User: The target is a helix-hairpin-helix protein from Actinomycetes, possibly just one domain of it: MGTTGLAGPAPSRLTQRTGTDRTELPDRLGKPALRALAQAGISDLDAVAGHSRTELSALHGVGPRAIGILAELLAADGRDFRS

The starting binder is an antibody Fv: VH: QVQLQQSGPGLVKPSGTLSLTCAVSGASISSYSRYSWVRQSPGRGLEWIGGIYSGRRTNYSPSLKSRVTMSVDQPKNQFSLHLTSVTAADTAVYYCARGEVFFDYWGQGTLVTVSS VL: DIQLTQSPSSLSVSVGDRVTITCRASQAASNLFAWYQQKPGKAPKLLLYAADNLQSGVPSRFSGSGSGTDFTLTISSLQPEDFATYYCQHIRGRYFFGGGTKVEIK

Structure prediction before any mutation:
């Protein structure tokens, strides 16, 4: 299991798990962005698609690099940020 | 290092089911990635069949959707392709592939021949 | 559906030549565009992603460019190991591949 997610405390493991927690966003976003998204209740790409680019950019820890990665992942699914 | 190792029969009878498995080492199948199957027939280019995203969401090529299923076996760290009602047109080399967006890892390929 | 048309379908070239392969999308495409190299009997190998980014380990003689409907792979000075078939790919919900360009020794 590549599981270490990002809910709650974030020890480094792929699987900082209660046995059911899994990260649904790639590690390449970096720990600050993943932590900020998790604190905002955003743990998968479906949740990302429910927010605008502006809303996500406003989260402390979610910078232009993270937004670019999220945009790339959404586009690969044929989706976009909420307008 | 991530490696993808394919297994499954290389000969399938017409009307039968093509079944292939891709074993993943060096990464967990449940970590974020897109695990896909791509096929290539002699003289044709590459054709994406479908994929499983993060071990749960399936997305299939519309032209094959009625005949295709894909699944994950998390304990074995494997994902599989099943293509039903095969004909000679399904004879191809089948690859498994993975990546967050672009396919940076590929299996070794399996020639599957559909023949009586 | 997005169709990708590669040109040319084959090239006969010499070591040292500059090689240009084009891929045209039937609709305006995002920069989620990639190029793969495939040698006989082997799986495809990712060369370029997001139109112009080199994959790790790929020599700098390979470059990519393009936007909208027109995308290009360039090999600035062909080497013996570059004789292969090249495929473009576009991604939007699904993965679309071009028909391939076979680069052969003259």
């Amino acid at each position: 299991m590549g599981t270490t997610g990002l809910a709650g405390p974030a020890p480094s493991r792929l699987t900082q798990r209660t046995g059911t927690d899994r990260t649904e966003l790639p590690d390449r976003l970096g720990k600050p962005a993943l932590r900020a998204l998790a604190q905002a209740g955003i743990s998968d790409l479906d949740a990302v698609a429910g927010h605008s680019r502006t809303e996500l950019s406003a989260l402390h820890g979610v910078g232009p690099r993270a937004i670019g990665i999220l945009a790339e992942l959404l586009a690969a699914d044929g989706r976009d940020f909420r307008s | 290092q991530v490696q993808l190792q394919q297994s499954g029969p290389g000969l399938v009878k017409p009307s039968g089911t093509l079944s292939l498995t891709c074993a993943v080492s060096g990464a967990s199948i449940s970590s974020y990635s897109r695990y896909s199957w791509v096929r290539q027939s002699p003289g044709r280019g590459l054709e994406w069949i479908g994929g499983i995203y993060s071990g749960r969401r399936t997305n299939y090529s519309p032209s094959l959707k009625s005949r295709v299923t894909m699944s994950v076996d998390q304990p074995k760290n494997q994902f599989s392709l099943h293509l039903t009602s095969v004909t000679a047109a399904d004879t191809a080399v089948y690859y498994c592939a993975r990546g967050e967006v672009f396919f940076d890892y590929w299996g070794q390929g399996t020639l599957v021949t559909v023949s009586s | 559906d997005i169709q990708l048309t590669q040109s040319p379908s084959s090239l006969s070239v010499s070591v040292g030549d500059r090689v240009t392969i084009t891929c045209r999308a039937s609709q305006a495409a995002s920069n989620l565009f990639a190029w793969y190299q495939q040698k006989p009997g082997k799986a495809p190998k990712l060369l370029l992603y997001a139109a112009d980014n080199l994959q790790s380990g790929v020599p700098s003689r390979f470059s990519g460019s393009g936007s909208g409907t027109d995308f290009t792979l360039t090999i600035s000075s062909l080497q013996p190991e570059d004789f292969a078939t090249y495929y473009c790919q576009h991604i939007r919900g699904r993965y679309f591949f071009g028909g391939g360009t076979k680069v052969e020794i003259k």

What is the site like?

Model: It combines a target loop, including Arg22 and Glu24 to Pro26, with helical residues Arg28, Leu45, Asp46, Glu72, Leu73 and Ala75 to Asp77. Charged side chains surround small nonpolar patches. HC and LC mark the binder's heavy and light chains, each numbered sequentially, and residues without a chain label are the target's. All structures and outcomes here are computed predictions, not measurements.

User: With the starting design as the reference, does HC S54Y+V101R strengthen or weaken the complex?

Model: It is predicted to weaken it greatly. In the reference, HC Ser54 in CDR-H2 grazes Glu24, and HC Val101 in CDR-H3 rests against Glu72 and Ala76. The candidate has no reliable pose. Either larger side chain could crowd the interface.

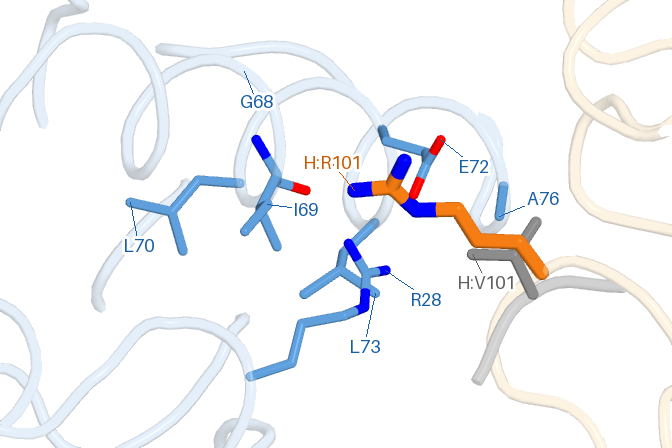
HC V101R overlaid on the reference pose near target Arg28, Glu72 and Ala76, with the old side chain gray, the new one orange and target residues blue. The close-ups each come from a single predicted structure, whose polar contacts are dashed; the discussion ignores those that don't recur across predictions.

User: What's the binding outcome of HC Y32W+R34K, in CDR-H1?

Model: No meaningful shift is predicted. HC Tyr32 lies against Glu24, Leu25, Pro26 and Leu73; tryptophan keeps these and adds Leu45. HC Arg34 touches Ala76, forms a salt bridge with Asp77 and hydrogen-bonds to the Leu73 backbone, whereas lysine only brushes Ala76 and Asp77. The pose moves, adding a backbone hydrogen bond between LC Gly93 and Ala75. Gains and losses may cancel.

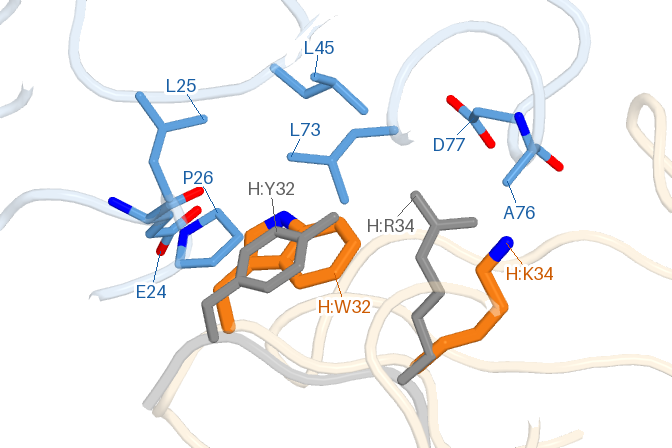
HC Y32W+R34K with target Pro26, Leu45, Leu73 and Asp77.

User: Can you tell me whether HC Y32L damages the interface?

Model: Yes, predicted binding suffers. Leucine keeps the loop contacts but loses Leu73, and the binder shifts, again gaining the bond to Ala75. A broad ring probably spans loop and helix better.

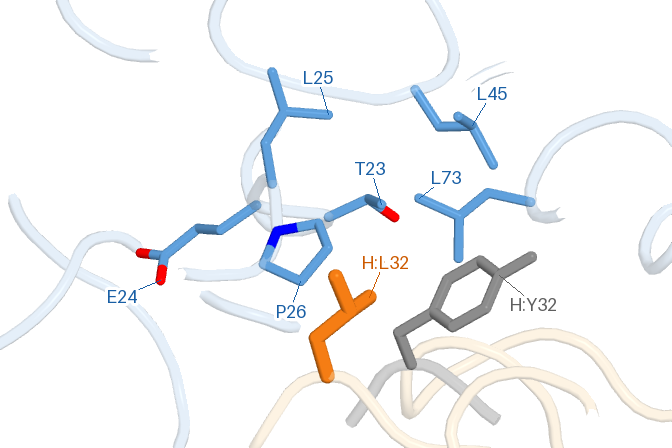
HC Y32L with target Glu24, Pro26 and Leu73.

User: Is binding better after HC R56G+V101I, or not?

Model: Not. It's predicted to be far worse, with no dependable pose. Glycine removes the CDR-H2 arginine's packing and salt bridge with Glu24, while isoleucine adds bulk beside Glu72 and Ala76. This pair can't separate the two effects.

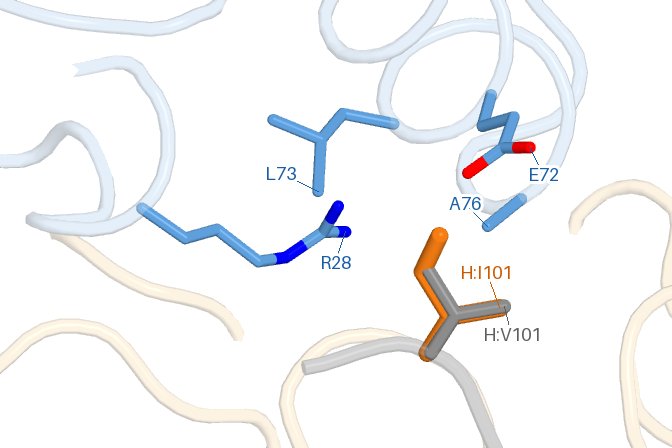
HC V101I with target Glu72, Leu73 and Ala76.

User: Does HC S28G + LC R94N improve complementarity?

Model: No, modelled binding worsens. HC position 28, in CDR-H1, has no stable contact either way, and LC position 94, in CDR-L3, loses a faint touch on Ala76. The pose shifts, bringing HC Ser31 onto Glu24 and taking HC Tyr32 off Leu73. The contacts don't settle the cause.

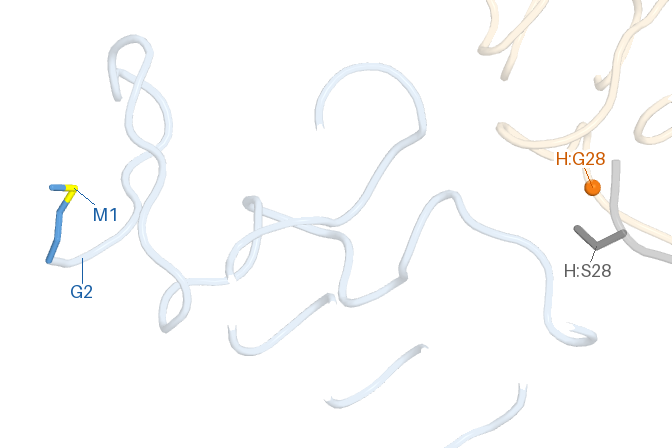
HC S28G with target Met1 and Gly2.

User: Quick check on HC Y32H+R56S: gain, loss, or wash?

Model: A predicted loss. Histidine holds the loop but misses Leu73, as leucine does, and serine gives up the Glu24 salt bridge. Either could matter, and the shifted pose's new backbone bond to Ala75 doesn't compensate.

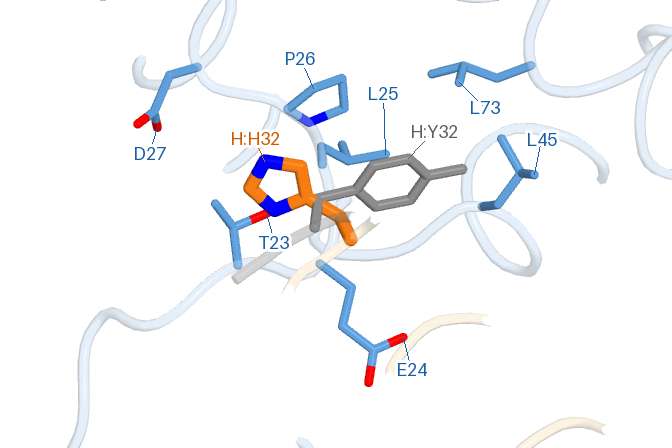
HC Y32H with target Glu24, Pro26 and Leu73.

User: Does LC I91E strengthen or weaken the complex?

Model: It weakens it sharply in the prediction, leaving no credible pose. LC Ile91, in CDR-L3, sits against Ala76. Glutamate would put a charge on that nonpolar spot, near acidic Asp77, which is probably costly.

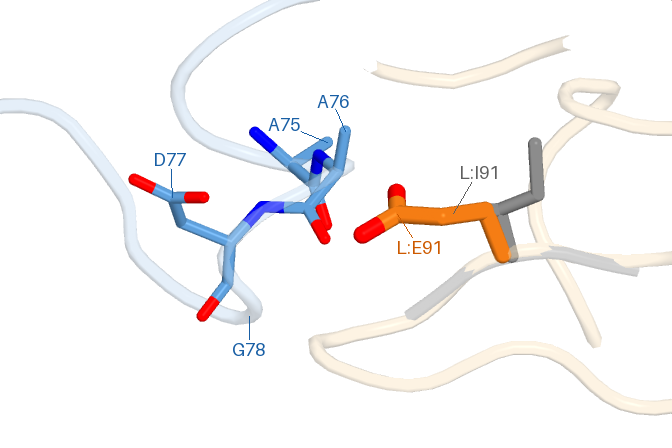
LC I91E overlaid on the reference pose near target Ala76 and Asp77.

User: What's the binding outcome of HC S28I?

Model: No real change is expected. Neither side chain holds the target. Elsewhere, HC Ser31 gains Glu24, HC Tyr53 settles against Asp77 and HC Tyr32 loses Leu73, so losing that contact isn't always decisive.

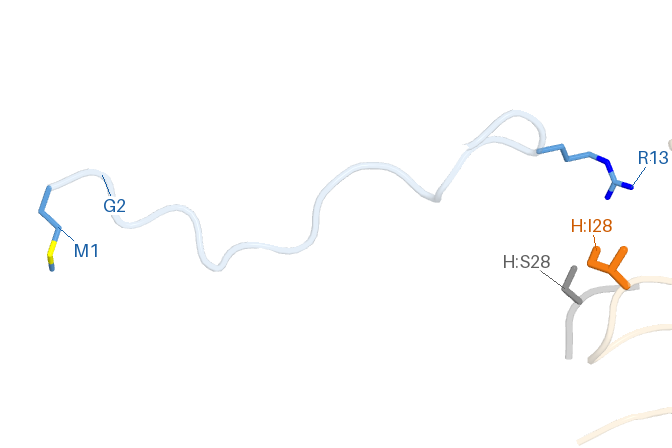
HC S28I with target Met1, Gly2 and Arg13.

User: Does HC R34H damage the interface?

Model: Yes, binding likely suffers in the model. Histidine only skims Ala76 and Asp77, losing the salt bridge and the Leu73 hydrogen bond, presumably because it is shorter and mostly neutral. The shifted binder gains the Ala75 bond but loses HC Glu100's packing against Arg28.

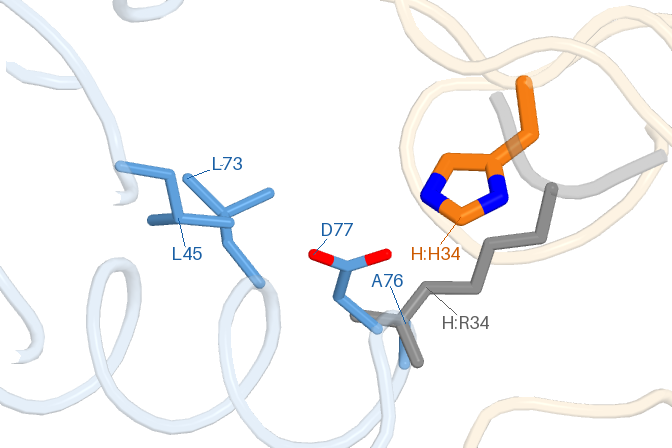
HC R34H with target Leu73, Ala76 and Asp77.

User: Is binding better after HC Y32F+R56G, or not?

Model: Not better; it's predicted to be unchanged. Phenylalanine keeps all of tyrosine's packing, suggesting the hydroxyl is dispensable. Glycine abandons Glu24, and as the pose moves, HC Arg34 loses its Leu73 bond while HC Tyr53 hydrogen-bonds to Asp77. The Glu24 salt bridge can apparently be spared in this setting.

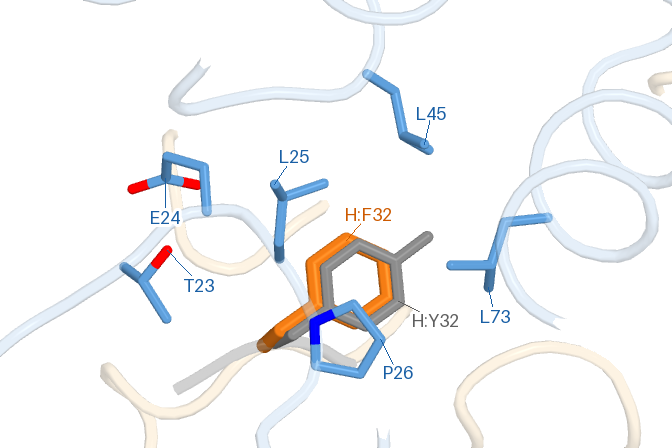
HC Y32F with target Glu24, Pro26 and Leu73, the reference binder overlaid on the new pose.

User: Does HC R34E+R56G improve complementarity?

Model: No, predicted binding worsens greatly, and no convincing pose emerges. Both arginines lose their salt bridges, and glutamate would face Asp77 with like charge. Since HC R56G is tolerated alongside HC Y32F, the charge reversal is the likelier cause.

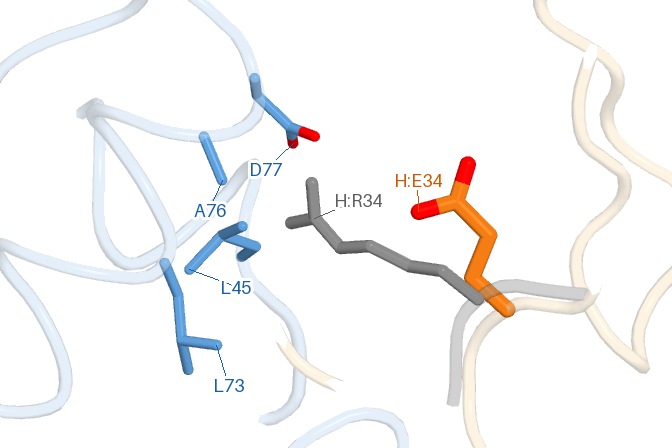
HC R34E overlaid on the reference pose near target Leu73 and Asp77.

User: HC Y53L, in CDR-H2: gain, loss, or wash?

Model: A predicted gain, and this candidate becomes the reference. Tyrosine only grazes Asp77, and leucine makes no lasting contact, so the contacts don't explain the benefit.

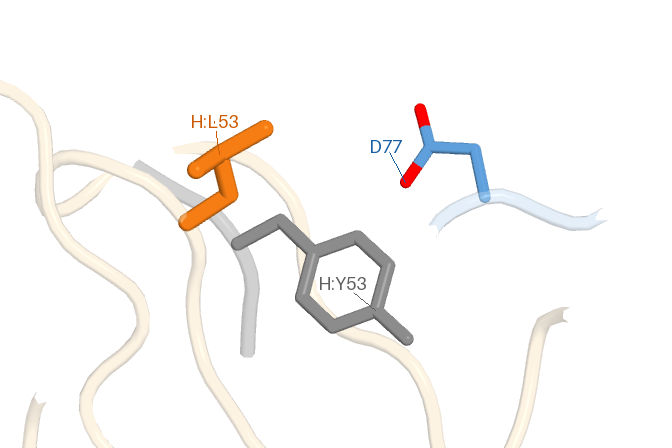
HC Y53L with target Asp77.

User: Does HC S31T+Y32R strengthen or weaken the complex?

Model: The model says it weakens it. Unlike serine, threonine touches Asp21 and Arg22 and hydrogen-bonds to the Arg22 backbone. Arginine forms a salt bridge with Glu24 but loses Leu25 and Leu73. In the shifted pose, HC Arg56 leaves Glu24, while HC Leu53 and HC Ser54 reach Asp77. The new polar contacts seem a poor trade for the ring's packing.

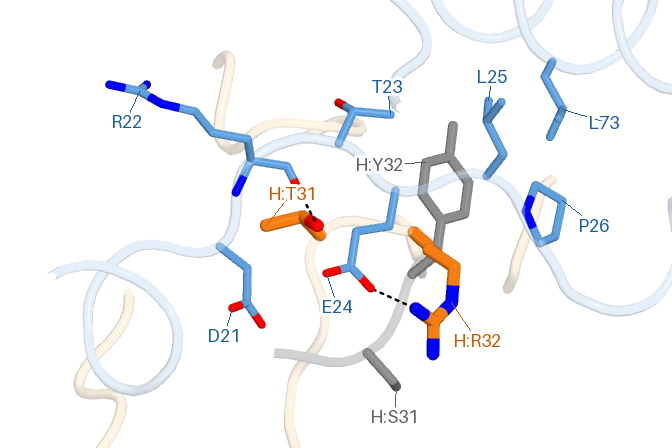
HC S31T+Y32R with target Asp21, Arg22, Glu24 and Leu73.

User: What's the binding outcome of HC R34H + LC I91Y?

Model: A large predicted reduction, with no trustworthy pose. Histidine forfeits the Asp77 salt bridge, and tyrosine may be too bulky for isoleucine's place against Ala76. HC R34H alone costs less on the starting design, suggesting that tyrosine adds harm.

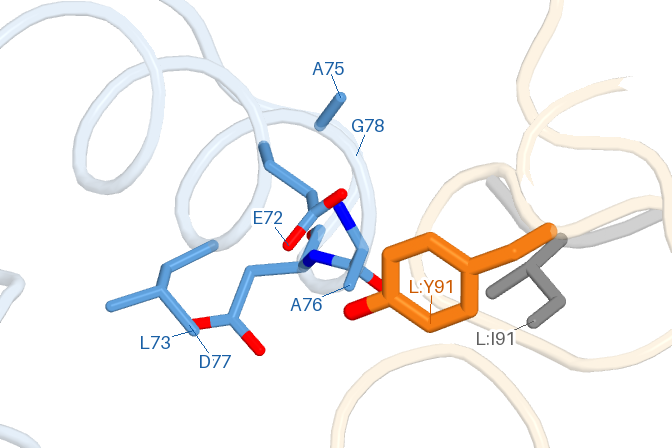
LC I91Y overlaid on the reference pose near target Ala76 and Asp77.

User: Does HC N59R, in CDR-H2, damage the interface?

Model: No, predicted binding holds. Asparagine has no stable contact, while arginine hydrogen-bonds to the Asp77 backbone. That bond may barely repay the cost of ordering a long side chain. The reference stays.

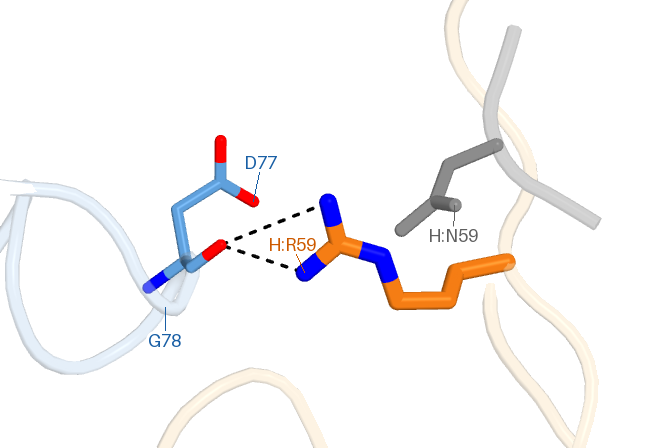
HC N59R with target Asp77 and Gly78.

User: Is binding better after HC V101I alone, or not?

Model: Not. It's predicted to be worse. Valine touches Ala76 in this reference, while isoleucine also reaches Glu72 and Leu73. Despite the wider contact, the extra carbon may crowd a snug fit against the helix.

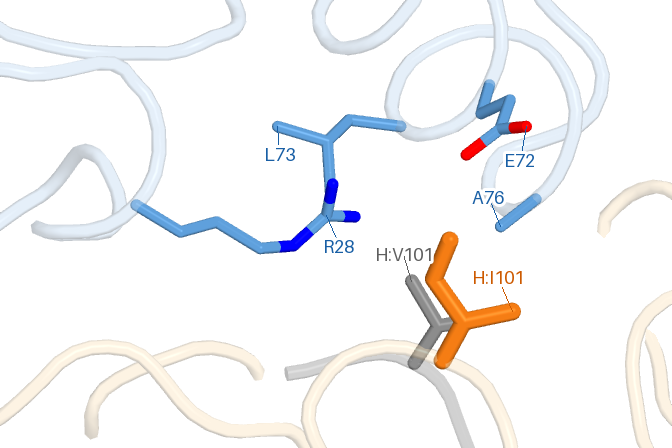
HC V101I with target Glu72, Leu73 and Ala76.

User: Does HC Y32F+F102Y improve complementarity?

Model: Yes, predicted binding improves, making this the reference. HC Phe32 retains Glu24, Leu25, Pro26 and Leu73. In CDR-H3, HC Tyr102 lightly touches Glu72, where phenylalanine has no stable contact. Shedding a hydroxyl by a nonpolar patch or adding one near an acid could help, but neither mutation is tested alone.

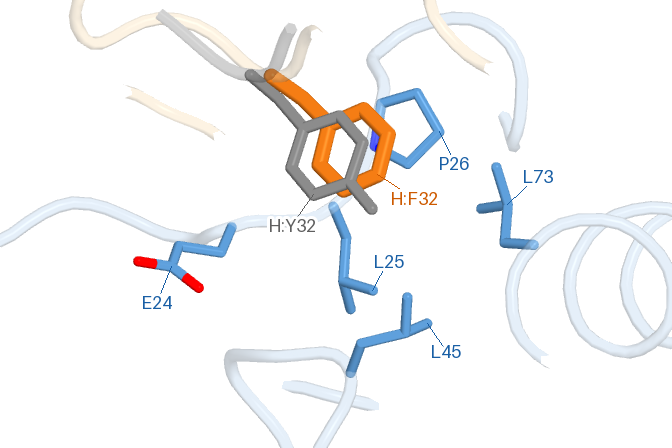
HC Y32F with target Leu25, Pro26, Leu45 and Leu73.

User: HC G55S+V101I: gain, loss, or wash?

Model: A loss, by prediction. HC position 55, in CDR-H2, stays clear of the target either way. Isoleucine adds Leu73 to valine's contacts with Glu72 and Ala76. Its earlier result alone makes it the likelier cause.

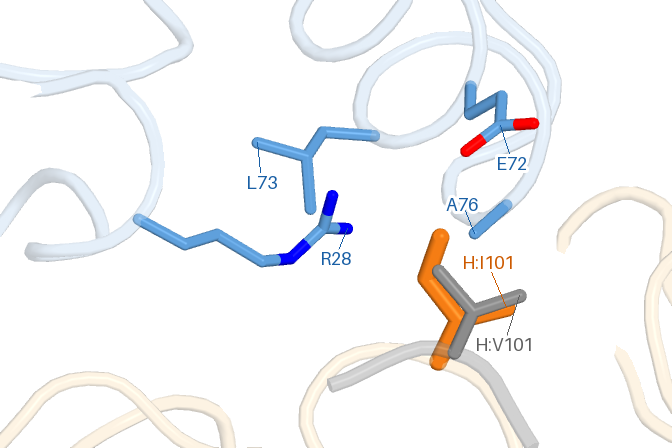
HC V101I beside target Arg28, Glu72, Leu73 and Ala76.

User: Which design is best overall?

Model: The one carrying HC Y32F+Y53L+F102Y. It is predicted to bind far better than the start, with moderate confidence in the modelled interface: VH: QVQLQQSGPGLVKPSGTLSLTCAVSGASISSFSRYSWVRQSPGRGLEWIGGILSGRRTNYSPSLKSRVTMSVDQPKNQFSLHLTSVTAADTAVYYCARGEVYFDYWGQGTLVTVSS VL: DIQLTQSPSSLSVSVGDRVTITCRASQAASNLFAWYQQKPGKAPKLLLYAADNLQSGVPSRFSGSGSGTDFTLTISSLQPEDFATYYCQHIRGRYFFGGGTKVEIK

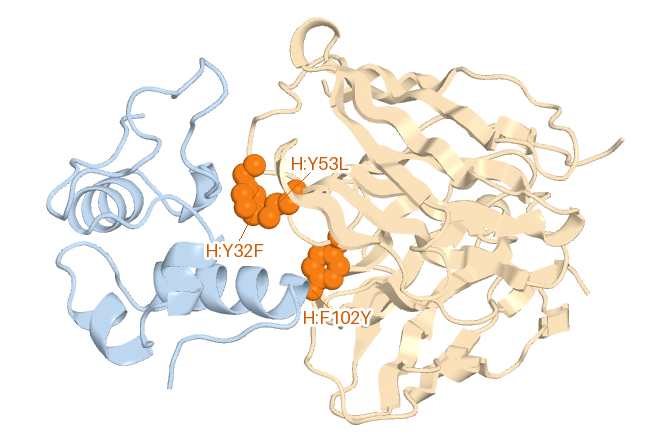
The final complex, with the target pale blue, the binder pale orange and the mutated side chains as orange spheres.

User: What does this target want from a binder?

Model: The predictions favor a large aromatic ring at HC 32, spanning the Glu24 to Pro26 loop and Leu73, and arginine at HC 34, engaging Asp77 and the Leu73 backbone. Around Ala76, they favor compact nonpolar side chains: valine at HC 101 and isoleucine at LC 91. Leucine is preferred to tyrosine at HC 53 for unclear reasons, and HC Tyr102 is supported only together with HC Phe32.

The best model also pairs HC Glu100 with Arg28, and HC Arg57 with Asp46 and Asp77, while LC Leu32 and the LC Gly93 backbone hold the helix around Ala76. None of these is tested by mutation. HC Arg56's salt bridge with Glu24 looks more negotiable.

The predictions argue against acidic side chains at HC 34 or LC 91, extra bulk at HC 101 or LC 91, and leucine, histidine or arginine at HC 32. Added contacts alone don't promise better predicted binding.